Designing a minibinder against Cas4

The target is the CRISPR-associated exonuclease Cas4 from Candidatus Marsarchaeota, possibly just one domain of it: MLKQFRGYNMVLEGPTVSVGYIVECAARTLGFTSEDPVKRAIGRIIHERVERELKSSSRVFGKIASIEMLYESENLGLRGVPDIVLSDGTPVEIKSGEVPKQGVYFLHQLQVCLYALLLEDVLEWDIDRGYVYYTRTREKKDVKLGEELRIKSLKTLRTAKKLKTQEEVYQV

The starting design is an 84-residue helical minibinder: SLAERVKELAREIGLKDFLARFVKSVAGNRDGAAKAAREFIARAQEAARRGEITDEQRDLVYEFIIMVYFMDASELEELEKFLS

Co-folded model of the target and the binder:
Amino acid sequence: MLKQFRGYNMVLEGPTVSVGYIVECAARTLGFTSEDPVKRAIGRIIHERVERELKSSSRVFGKIASIEMLYESENLGLRGVPDIVLSDGTPVEIKSGEVPKQGVYFLHQLQVCLYALLLEDVLEWDIDRGYVYYTRTREKKDVKLGEELRIKSLKTLRTAKKLKTQEEVYQV
Amino acid sequence: SLAERVKELAREIGLKDFLARFVKSVAGNRDGAAKAAREFIARAQEAARRGEITDEQRDLVYEFIIMVYFMDASELEELEKFLS
């Protein structure tokens, strides 16, 4: 149903792209560069530690279905490796960097929404929220997956497919 | 809504004339929105380097610019009225 309304057919055109690639493209388009390699390595260490802690305890999240598992959707031309997927299909992203004073950074909302769209197609059920877990504050933040965020996420997916096609032309 | 969150952020940042000029630039030329975003990010970065704004204000401006980049025409129109 989602694919057949409001031009969603356009989302299926072009190469399959990852959620990570989509978010990276958006950041790069806006002029943000990749994080310092040292900071990135430290972030990975913190990320892995937090995943182990959350796997061993249900105090922060309920039942976990997967950690760092690949999901693919041929229908969307989208793939990704969510940090955590809960037993009800809810995606969770762990972030070790700067924490906003309120809510969740928009690019983090976008990332979680793209994972949710991917998971809804793969699991064949609706997912109405995602979470971002900010490690610096140990805060679990809800991301409501309303129509507005879904539409903006699908448009961003389409743009990333166009950019990926351009990259493949230059590499050939 | 994204529009309401962006209005809240604008109030927190201040710099009304700076934010209004960015929004007007994006609303008036959607094809140039990415270039406008990069230009205004660079201006905020330089202002912080000169001490004209704080690093905290600079980072809030970055988030504002990101959110505005993802707005549609109706959201931009609403935001322009708010900043006028």
């Amino acid at each position: 149903m989602l694919k057949q309304f409001r031009g969603y057919n356009m989302v299926l055109e072009g190469p399959t792209v990852s959620v990570g690639y989509i978010v990276e493209c958006a950041a790069r388009t806006l002029g943000f560069t990749s994080e310092d390699p040292v900071k990135r390595a430290i972030g990975r260490i913190i990320h892995e530690r937090v995943e182990r802690e959350l796997k061993s305890s249900s105090r922060v999240f309920g039942k976990i279905a997967s950690i760092e598992m690949l999901y693919e959707s041929e229908n969307l031309g989208l793939r990704g490796v969510p940090d955590i997927v809960l037993s009800d299909g809810t995606p969770v992203e762990i972030k070790s960097g700067e924490v906003p004073k309120q809510g969740v950074y928009f690019l983090h909302q976008l990332q979680v929404c793209l994972y949710a769209l991917l998971l809804e197609d793969v699991l064949e059920w609706d997912i109405d929220r995602g979470y971002v877990y900010y490690t610096r504050t140990r805060e679990k933040k809800d991301v409501k997956l309303g129509e507005e965020l879904r539409i903006k996420s699908l448009k961003t997916l389409r743009t990333a497919k166009k950019l990926k096609t351009q990259e493949e032309v230059y590499q050939v | 809504s994204l529009a309401e969150r962006v209005k809240e952020l604008a109030r927190e940042i201040g710099l009304k004339d700076f934010l209004a000029r960015f929004v007007k630039s994006v609303a008036g030329n959607r094809d140039g929105a990415a270039k406008a975003a990069r230009e205004f990010i660079a201006r905020a970065q330089e202002a912080a380097r000169r001490g004209e704004i704080t690093d905290e204000q600079r980072d809030l401006v970055y988030e504002f610019i990101i959110m505005v980049y993802f707005m549609d025409a109706s959201e931009l129109e609403e935001l322009e009225k708010f900043l006028s």

The site is a hydrophobic patch formed by target L30, F32, F106, L107 and L110, with charged residues around its edge. The binder's fourth helix lies across it, presenting Y62, E63, I66, M67, Y69 and F70, while L2 in the first helix, R38 and I41 in the third, and E75 in the fifth touch the target nearby.

All structures here are models, and whether a mutation strengthens, weakens or maintains binding is decided by computation, not measurement. Each variant is made from and compared with the reference, the best design so far, which at first is the starting design. Mutations always refer to the binder.

Problem: E75D would impair recognition of the target. True?

Solution: True, recognition is predicted to be severely impaired. Binder E75 forms a salt bridge with target K152, despite lying near the like-charged target E148. With D75, no reliable binding mode emerges. Aspartate keeps the charge but is one carbon shorter, so reach may matter here.

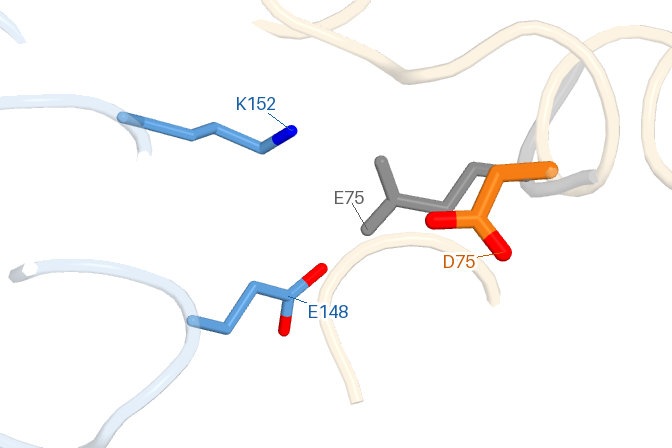
E75D beside target E148 and K152, with the old side chain gray, the new one orange and target residues blue, as in all close-ups. Here and below, any dashes link polar atoms that lie close in one sampled model; the text follows the consensus of the predictions, so the two can differ.

Problem: What is the net effect on binding when the reference is altered to give L2D+E63Y+M67V+E75I?

Solution: A large predicted loss. The binder adopts a different pose, in which D2 pairs with target K155 and Y63 rests against target F106 and K152. However, V67 only grazes target T156 and T159, where M67 lay against target F106, and I75 has no lasting contact to replace the salt bridge. The new contacts apparently fail to compensate, though no single mutation can be blamed.

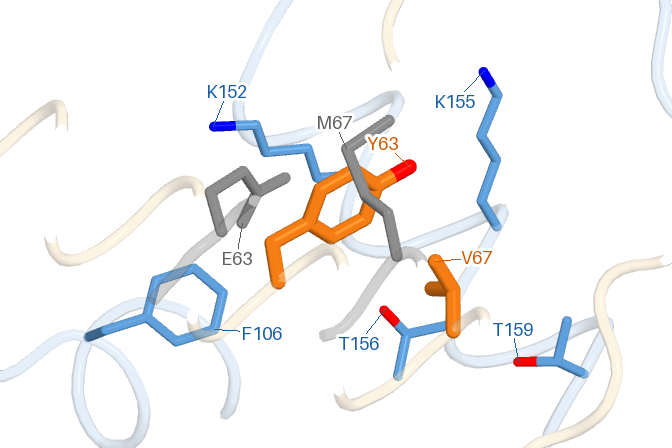
E63Y and M67V near target F106, K152, K155, T156 and T159, with the old binder superposed on the new pose.

Problem: L2H+E8Y+E63M+I66L is claimed to bind better than the reference. Agree or disagree?

Solution: Disagree; it is predicted to bind far worse, and cannot be placed with confidence. Binder I66 sits centrally, against target L30, F32, F106 and L107, and leucine branches differently, which could spoil the fit. Methionine also removes the side-chain polarity at 63, where glutamate hydrogen-bonds to the target F106 backbone. Binder L2 touches target F106 too, whereas E8 has no regular partner.

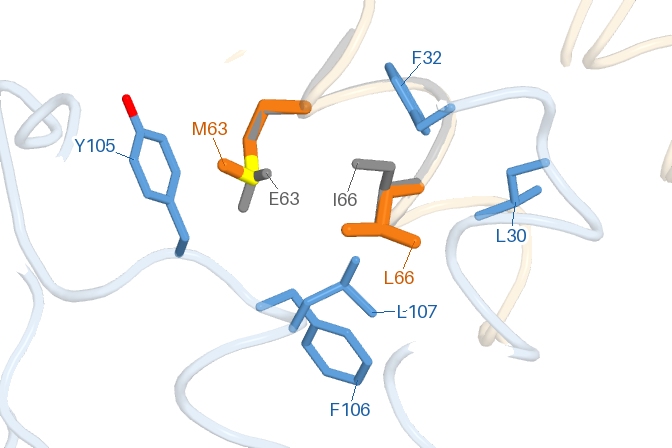
I66L and E63M overlaid on the reference pose, near target L30, F32, Y105, F106 and L107.

Problem: E63K would weaken recognition of the target. True?

Solution: True, and the predicted loss is large. Binder E63 leans on target Y105 and hydrogen-bonds to the backbone of target F106, while the lysine variant finds no convincing pose. Lysine is longer, reverses the charge and cannot accept a hydrogen bond, any of which could disrupt that contact.

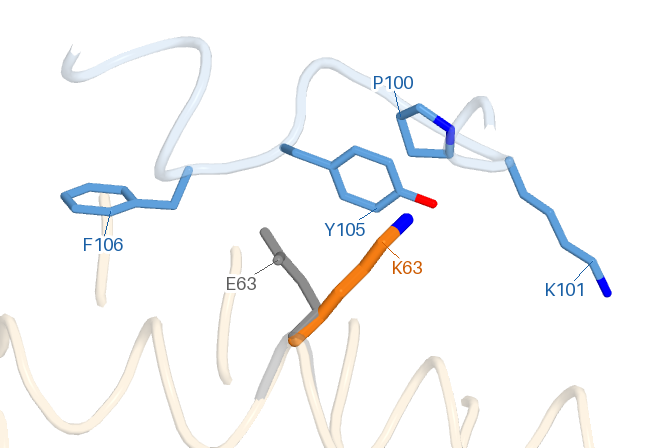
E63K overlaid on the reference pose, near target P100, K101, Y105 and F106.

Problem: What is the net effect of E8N+A37D+E63D+I66F on binding?

Solution: A steep predicted loss, with no dependable pose. Phenylalanine may crowd the space that binder I66 fills, D37 brings a charge to a third-helix position that brushes the hydrophobic target L30, and D63 shortens the side chain reaching for the target backbone. Position 8 makes no lasting contact in the reference. These effects cannot be separated.

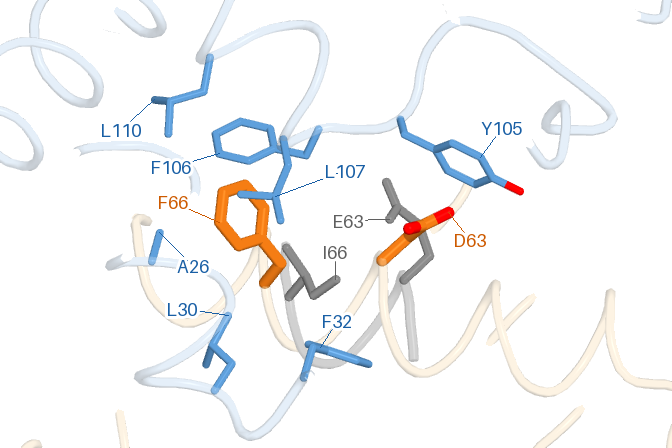
I66F and E63D overlaid on the reference pose, near target L30, F32, Y105, F106 and L107.

Problem: L2D+E12D+I41M+E63F is claimed to be a better binder than the reference. Agree or disagree?

Solution: Disagree; predicted binding is much worse, and the model settles on no clear complex. The F63 side chain cannot hydrogen-bond, and D2 puts a charge where leucine meets target F106. Binder I41, against target F32, and E12, which skims target K101, change too, so the cause remains open.

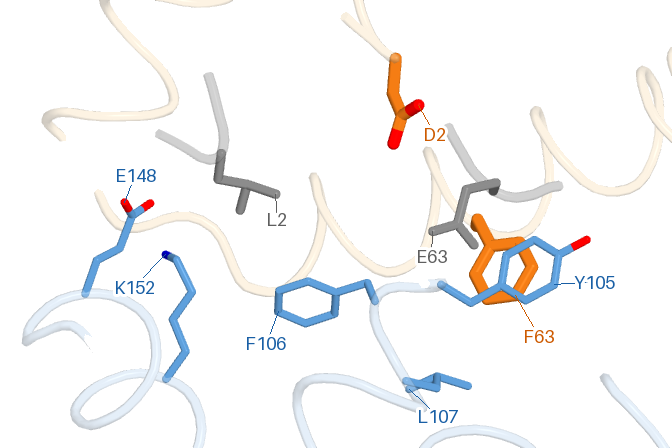
E63F and L2D overlaid on the reference pose, near target Y105, F106, E148 and K152.

Problem: Y62R would impair recognition of the target. True?

Solution: Not true; recognition is predicted to improve. Binder Y62 lies against target F32. Arginine keeps that contact and adds a salt bridge to target E98, probably because its hydrocarbon stem and charged tip suit a boundary between hydrophobic and acidic surface. Elsewhere, binder L2 gains a backbone hydrogen bond with target E148, and binder E56 meets target K101. This variant becomes the reference.

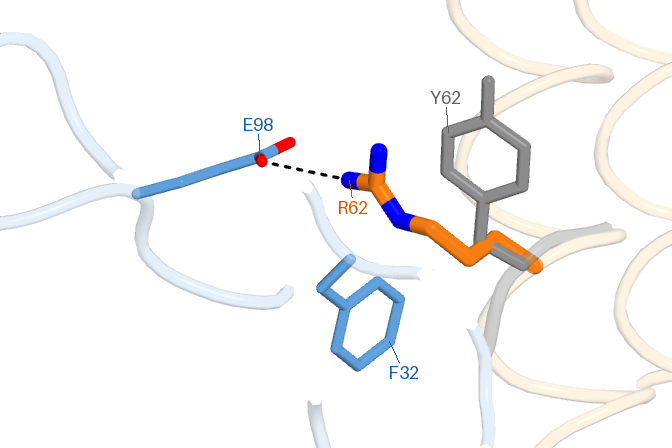
Y62R beside target F32 and E98.

Problem: What happens to binding when the reference is altered to give D59Y?

Solution: It is predicted to fall sharply. Binder D59, in the fourth helix, lies near the like-charged target E98. Tyrosine removes that repulsion, contacts target Y105 and hydrogen-bonds to target H108, but the pose shifts. Binder R30 gains contact with target L163, and binder A34 and A37 with target L30. Meanwhile binder L2 loses target E148 and K152, and binder R38 loses its hydrogen bond to the target T29 backbone. The ring may fit only by displacing the binder.

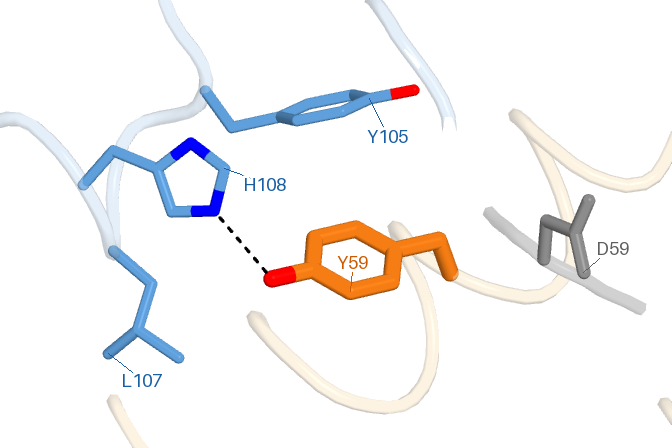
D59Y near target Y105, L107 and H108, with the old binder superposed on the new pose.

Problem: R5Q is claimed to bind better than the reference. Agree or disagree?

Solution: Disagree; predicted binding is about equal. Binder R5, in the first helix, only brushes target Q102, and Q5 has no consistent contact, so little seems at stake. The modelled pose does change, which these contacts do not explain. The reference keeps R5.

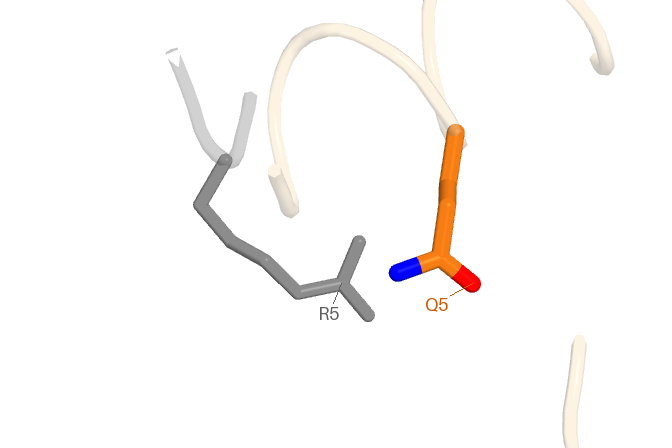
R5Q with the old binder superposed on the new pose and no target residue close enough to draw.

Problem: E12R+A34G+I41T+E63N would impair recognition of the target. True?

Solution: Not true; the prediction is for better recognition. Binder N63 keeps the hydrogen bond to the target F106 backbone and now lies against that residue instead of target Y105. A compact, neutral amide plausibly suits this polar spot amid hydrophobic side chains. Binder T41 only grazes target F32, G34 skims target T29 as alanine did, and R12 has no steady partner.

The pose shifts, bringing binder R30, A37 and D55 against target L163, L30 and K101 respectively, while binder L2 loses its contacts. No mutation can take the credit alone, and all four pass into the new reference.

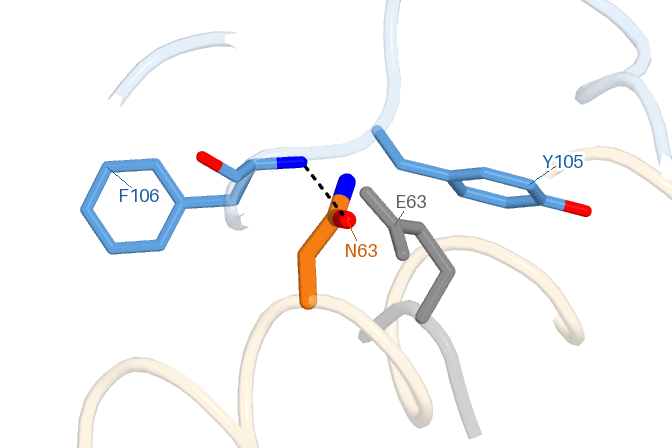
E63N beside target Y105 and F106.

Problem: What is the net effect of D59H on binding?

Solution: A large predicted loss, leaving no trustworthy pose. In the current reference, binder D59 nestles against target P100 and Y105 and hydrogen-bonds to the target K101 backbone. Histidine, like tyrosine earlier, replaces a small acid with a ring, suggesting that this loop favors a compact hydrogen-bond acceptor.

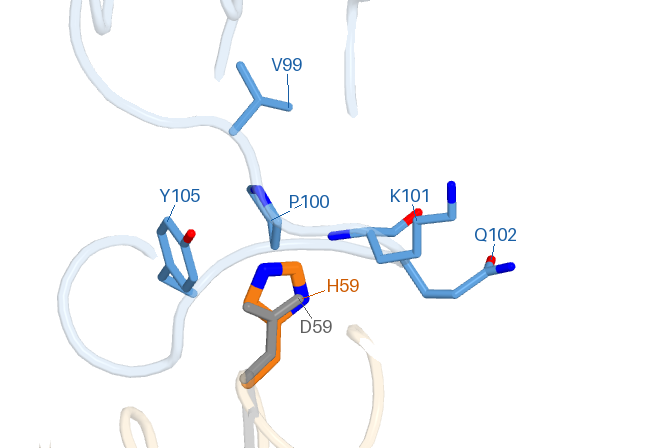
D59H overlaid on the reference pose, near target P100, K101, Q102 and Y105.

Problem: E75Q is claimed to be a better binder than the reference. Agree or disagree?

Solution: Disagree; it is expected to bind far worse, with no confident placement. Binder E75 now forms its salt bridge with target K155. Glutamine preserves the length without the charge, and aspartate earlier preserved the charge without the length. Together they suggest that both are needed.

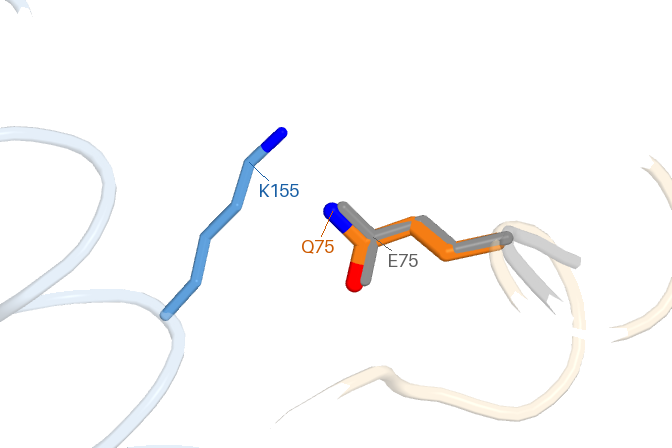
E75Q overlaid on the reference pose, beside target K155.

Problem: E56R+M67F+Y69L+F70Y would impair recognition of the target. True?

Solution: True; predicted recognition drops drastically, and no clear complex forms in the model. Binder F70 is enclosed by target I22, A26, L110, T156 and T159, where an added hydroxyl may be hard to bury. Leucine offers less surface than binder Y69, which covers target A26, L30 and L163. Binder M67 on target F106 and E56 on target Q102 are also replaced, so the blame cannot be assigned.

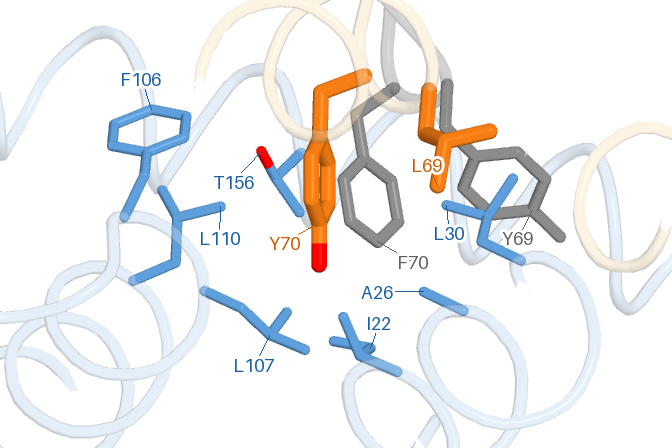
F70Y and Y69L overlaid on the reference pose, near target I22, A26, L30, L110 and T156.

Problem: What is the net effect when the reference is altered to give G34H+T41A+Y69V+F70H?

Solution: A heavy predicted loss, without a reliable pose. Binder H70 is more polar than phenylalanine, and V69 is much smaller than tyrosine, so both could weaken hydrophobic packing. Positions 34 and 41 touch the target only lightly, though H34 adds bulk beside target T29 and might contribute.

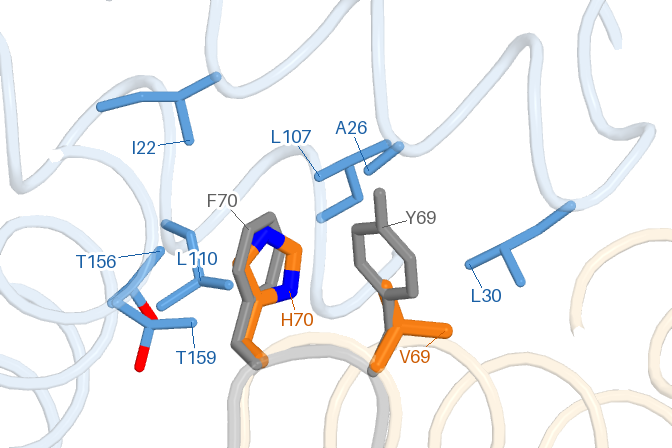
F70H and Y69V overlaid on the reference pose, near target I22, A26, L30, L110 and T159.

Problem: V6A is claimed to bind better than the reference. Agree or disagree?

Solution: Disagree; it is predicted to bind much worse and cannot be positioned with confidence. Binder V6 has no lasting target contact, so the interface does not explain this. Valine may help hold the first helix against the rest of the binder.

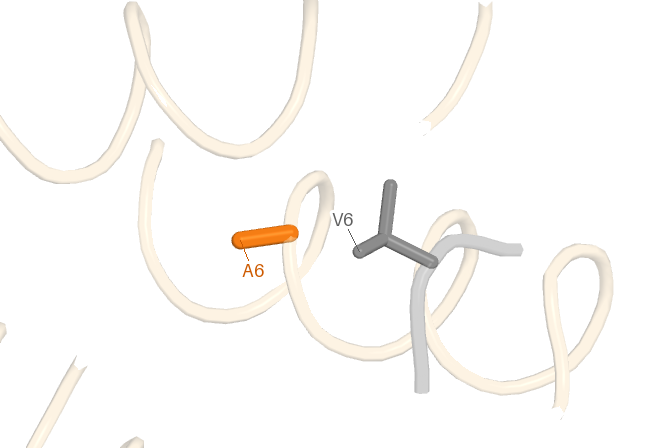
V6A overlaid on the reference pose, with no target residue close enough to draw.

Problem: G32N would impair recognition of the target. True?

Solution: Not true; predicted recognition stays about level. Binder position 32 lies in a loop, and neither residue engages the target consistently. Asparagine often tolerates backbone shapes favored by glycine, which may explain the indifference. The reference keeps G32.

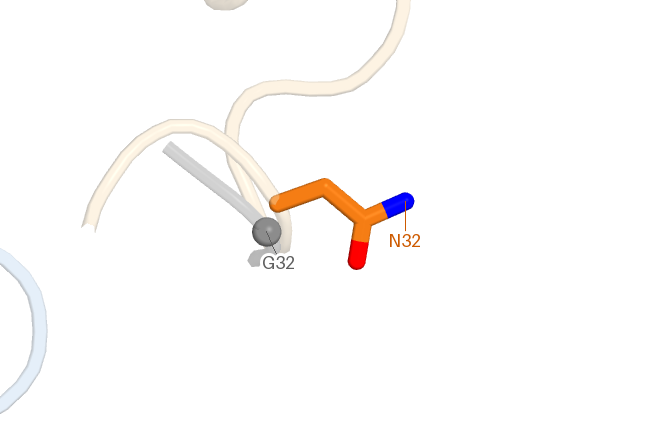
G32N, with no target residue close enough to draw.

Problem: What does F22L+A37P+N63W+E75K do to binding overall?

Solution: It causes a large predicted loss, with no credible pose. Binder K75 would face target K155 with like charge, bulky W63 replaces the amide bonded to the target backbone, and P37 may distort the third helix where it meets target L30. Binder F22, in the second helix, only brushes that leucine. Several causes are plausible, and none is isolated.

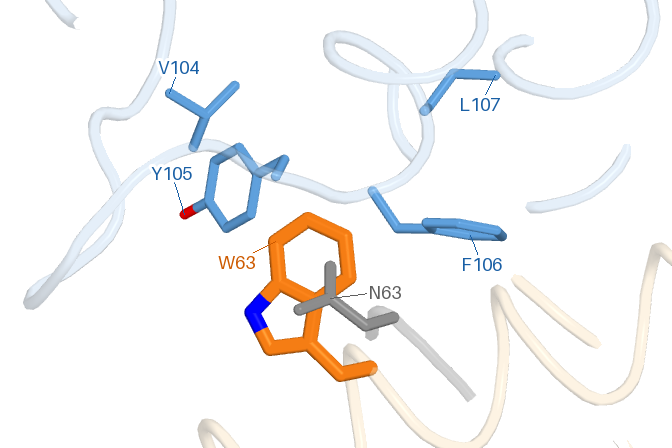
N63W overlaid on the reference pose, near target V104, Y105, F106 and L107.

Problem: V26A+T41V+R62Y+N63Q is claimed to be a better binder than the reference. Agree or disagree?

Solution: Disagree; predicted binding is far worse, and the pose is uncertain. Restoring tyrosine at 62 removes the charge that pairs with target E98, and Q63 lengthens the amide at the target F106 backbone. Binder V26 has no regular target contact and T41 only a faint one, but their mutations cannot be excluded as causes.

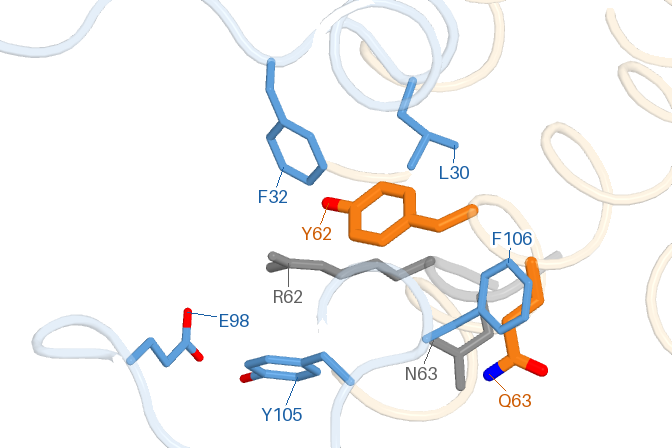
R62Y and N63Q near target L30, F32, E98, Y105 and F106.

The best design overall carries E12R+A34G+I41T+Y62R+E63N, has a confidently modelled interface and is predicted to bind better than the starting design: SLAERVKELARRIGLKDFLARFVKSVAGNRDGAGKAAREFTARAQEAARRGEITDEQRDLVRNFIIMVYFMDASELEELEKFLS

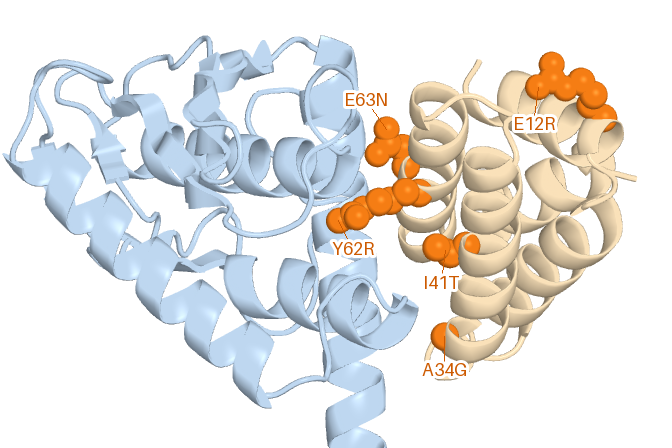
The whole final complex, with the target pale blue, the binder pale orange and side chains that differ from the start as orange spheres.

The predictions favor a binder whose fourth helix covers the target's hydrophobic patch with I65, I66, M67, Y69 and F70. Nonpolar side chains at 65 to 67 meet target L30, F32, F106 and L107, while the rings at 69 and 70 reach target A26, L110, T159 and L163. Mutations here came only in combinations, so the need for each exact residue is unproven.

Around that patch, the predictions favor well-fitted polar groups on the binder: arginine at 62 for target F32 and E98, glutamate at 75 for target K155, and aspartate at 59 for the target K101 backbone. Asparagine at 63 suits the target F106 backbone, though it was never tested alone. Binder R38 and D72 add salt bridges to target E35 and R158. The predictions argue against rings at 59, lysine at 63, a shorter or uncharged side chain at 75, and trimming V6, even though it makes no steady contact with the target.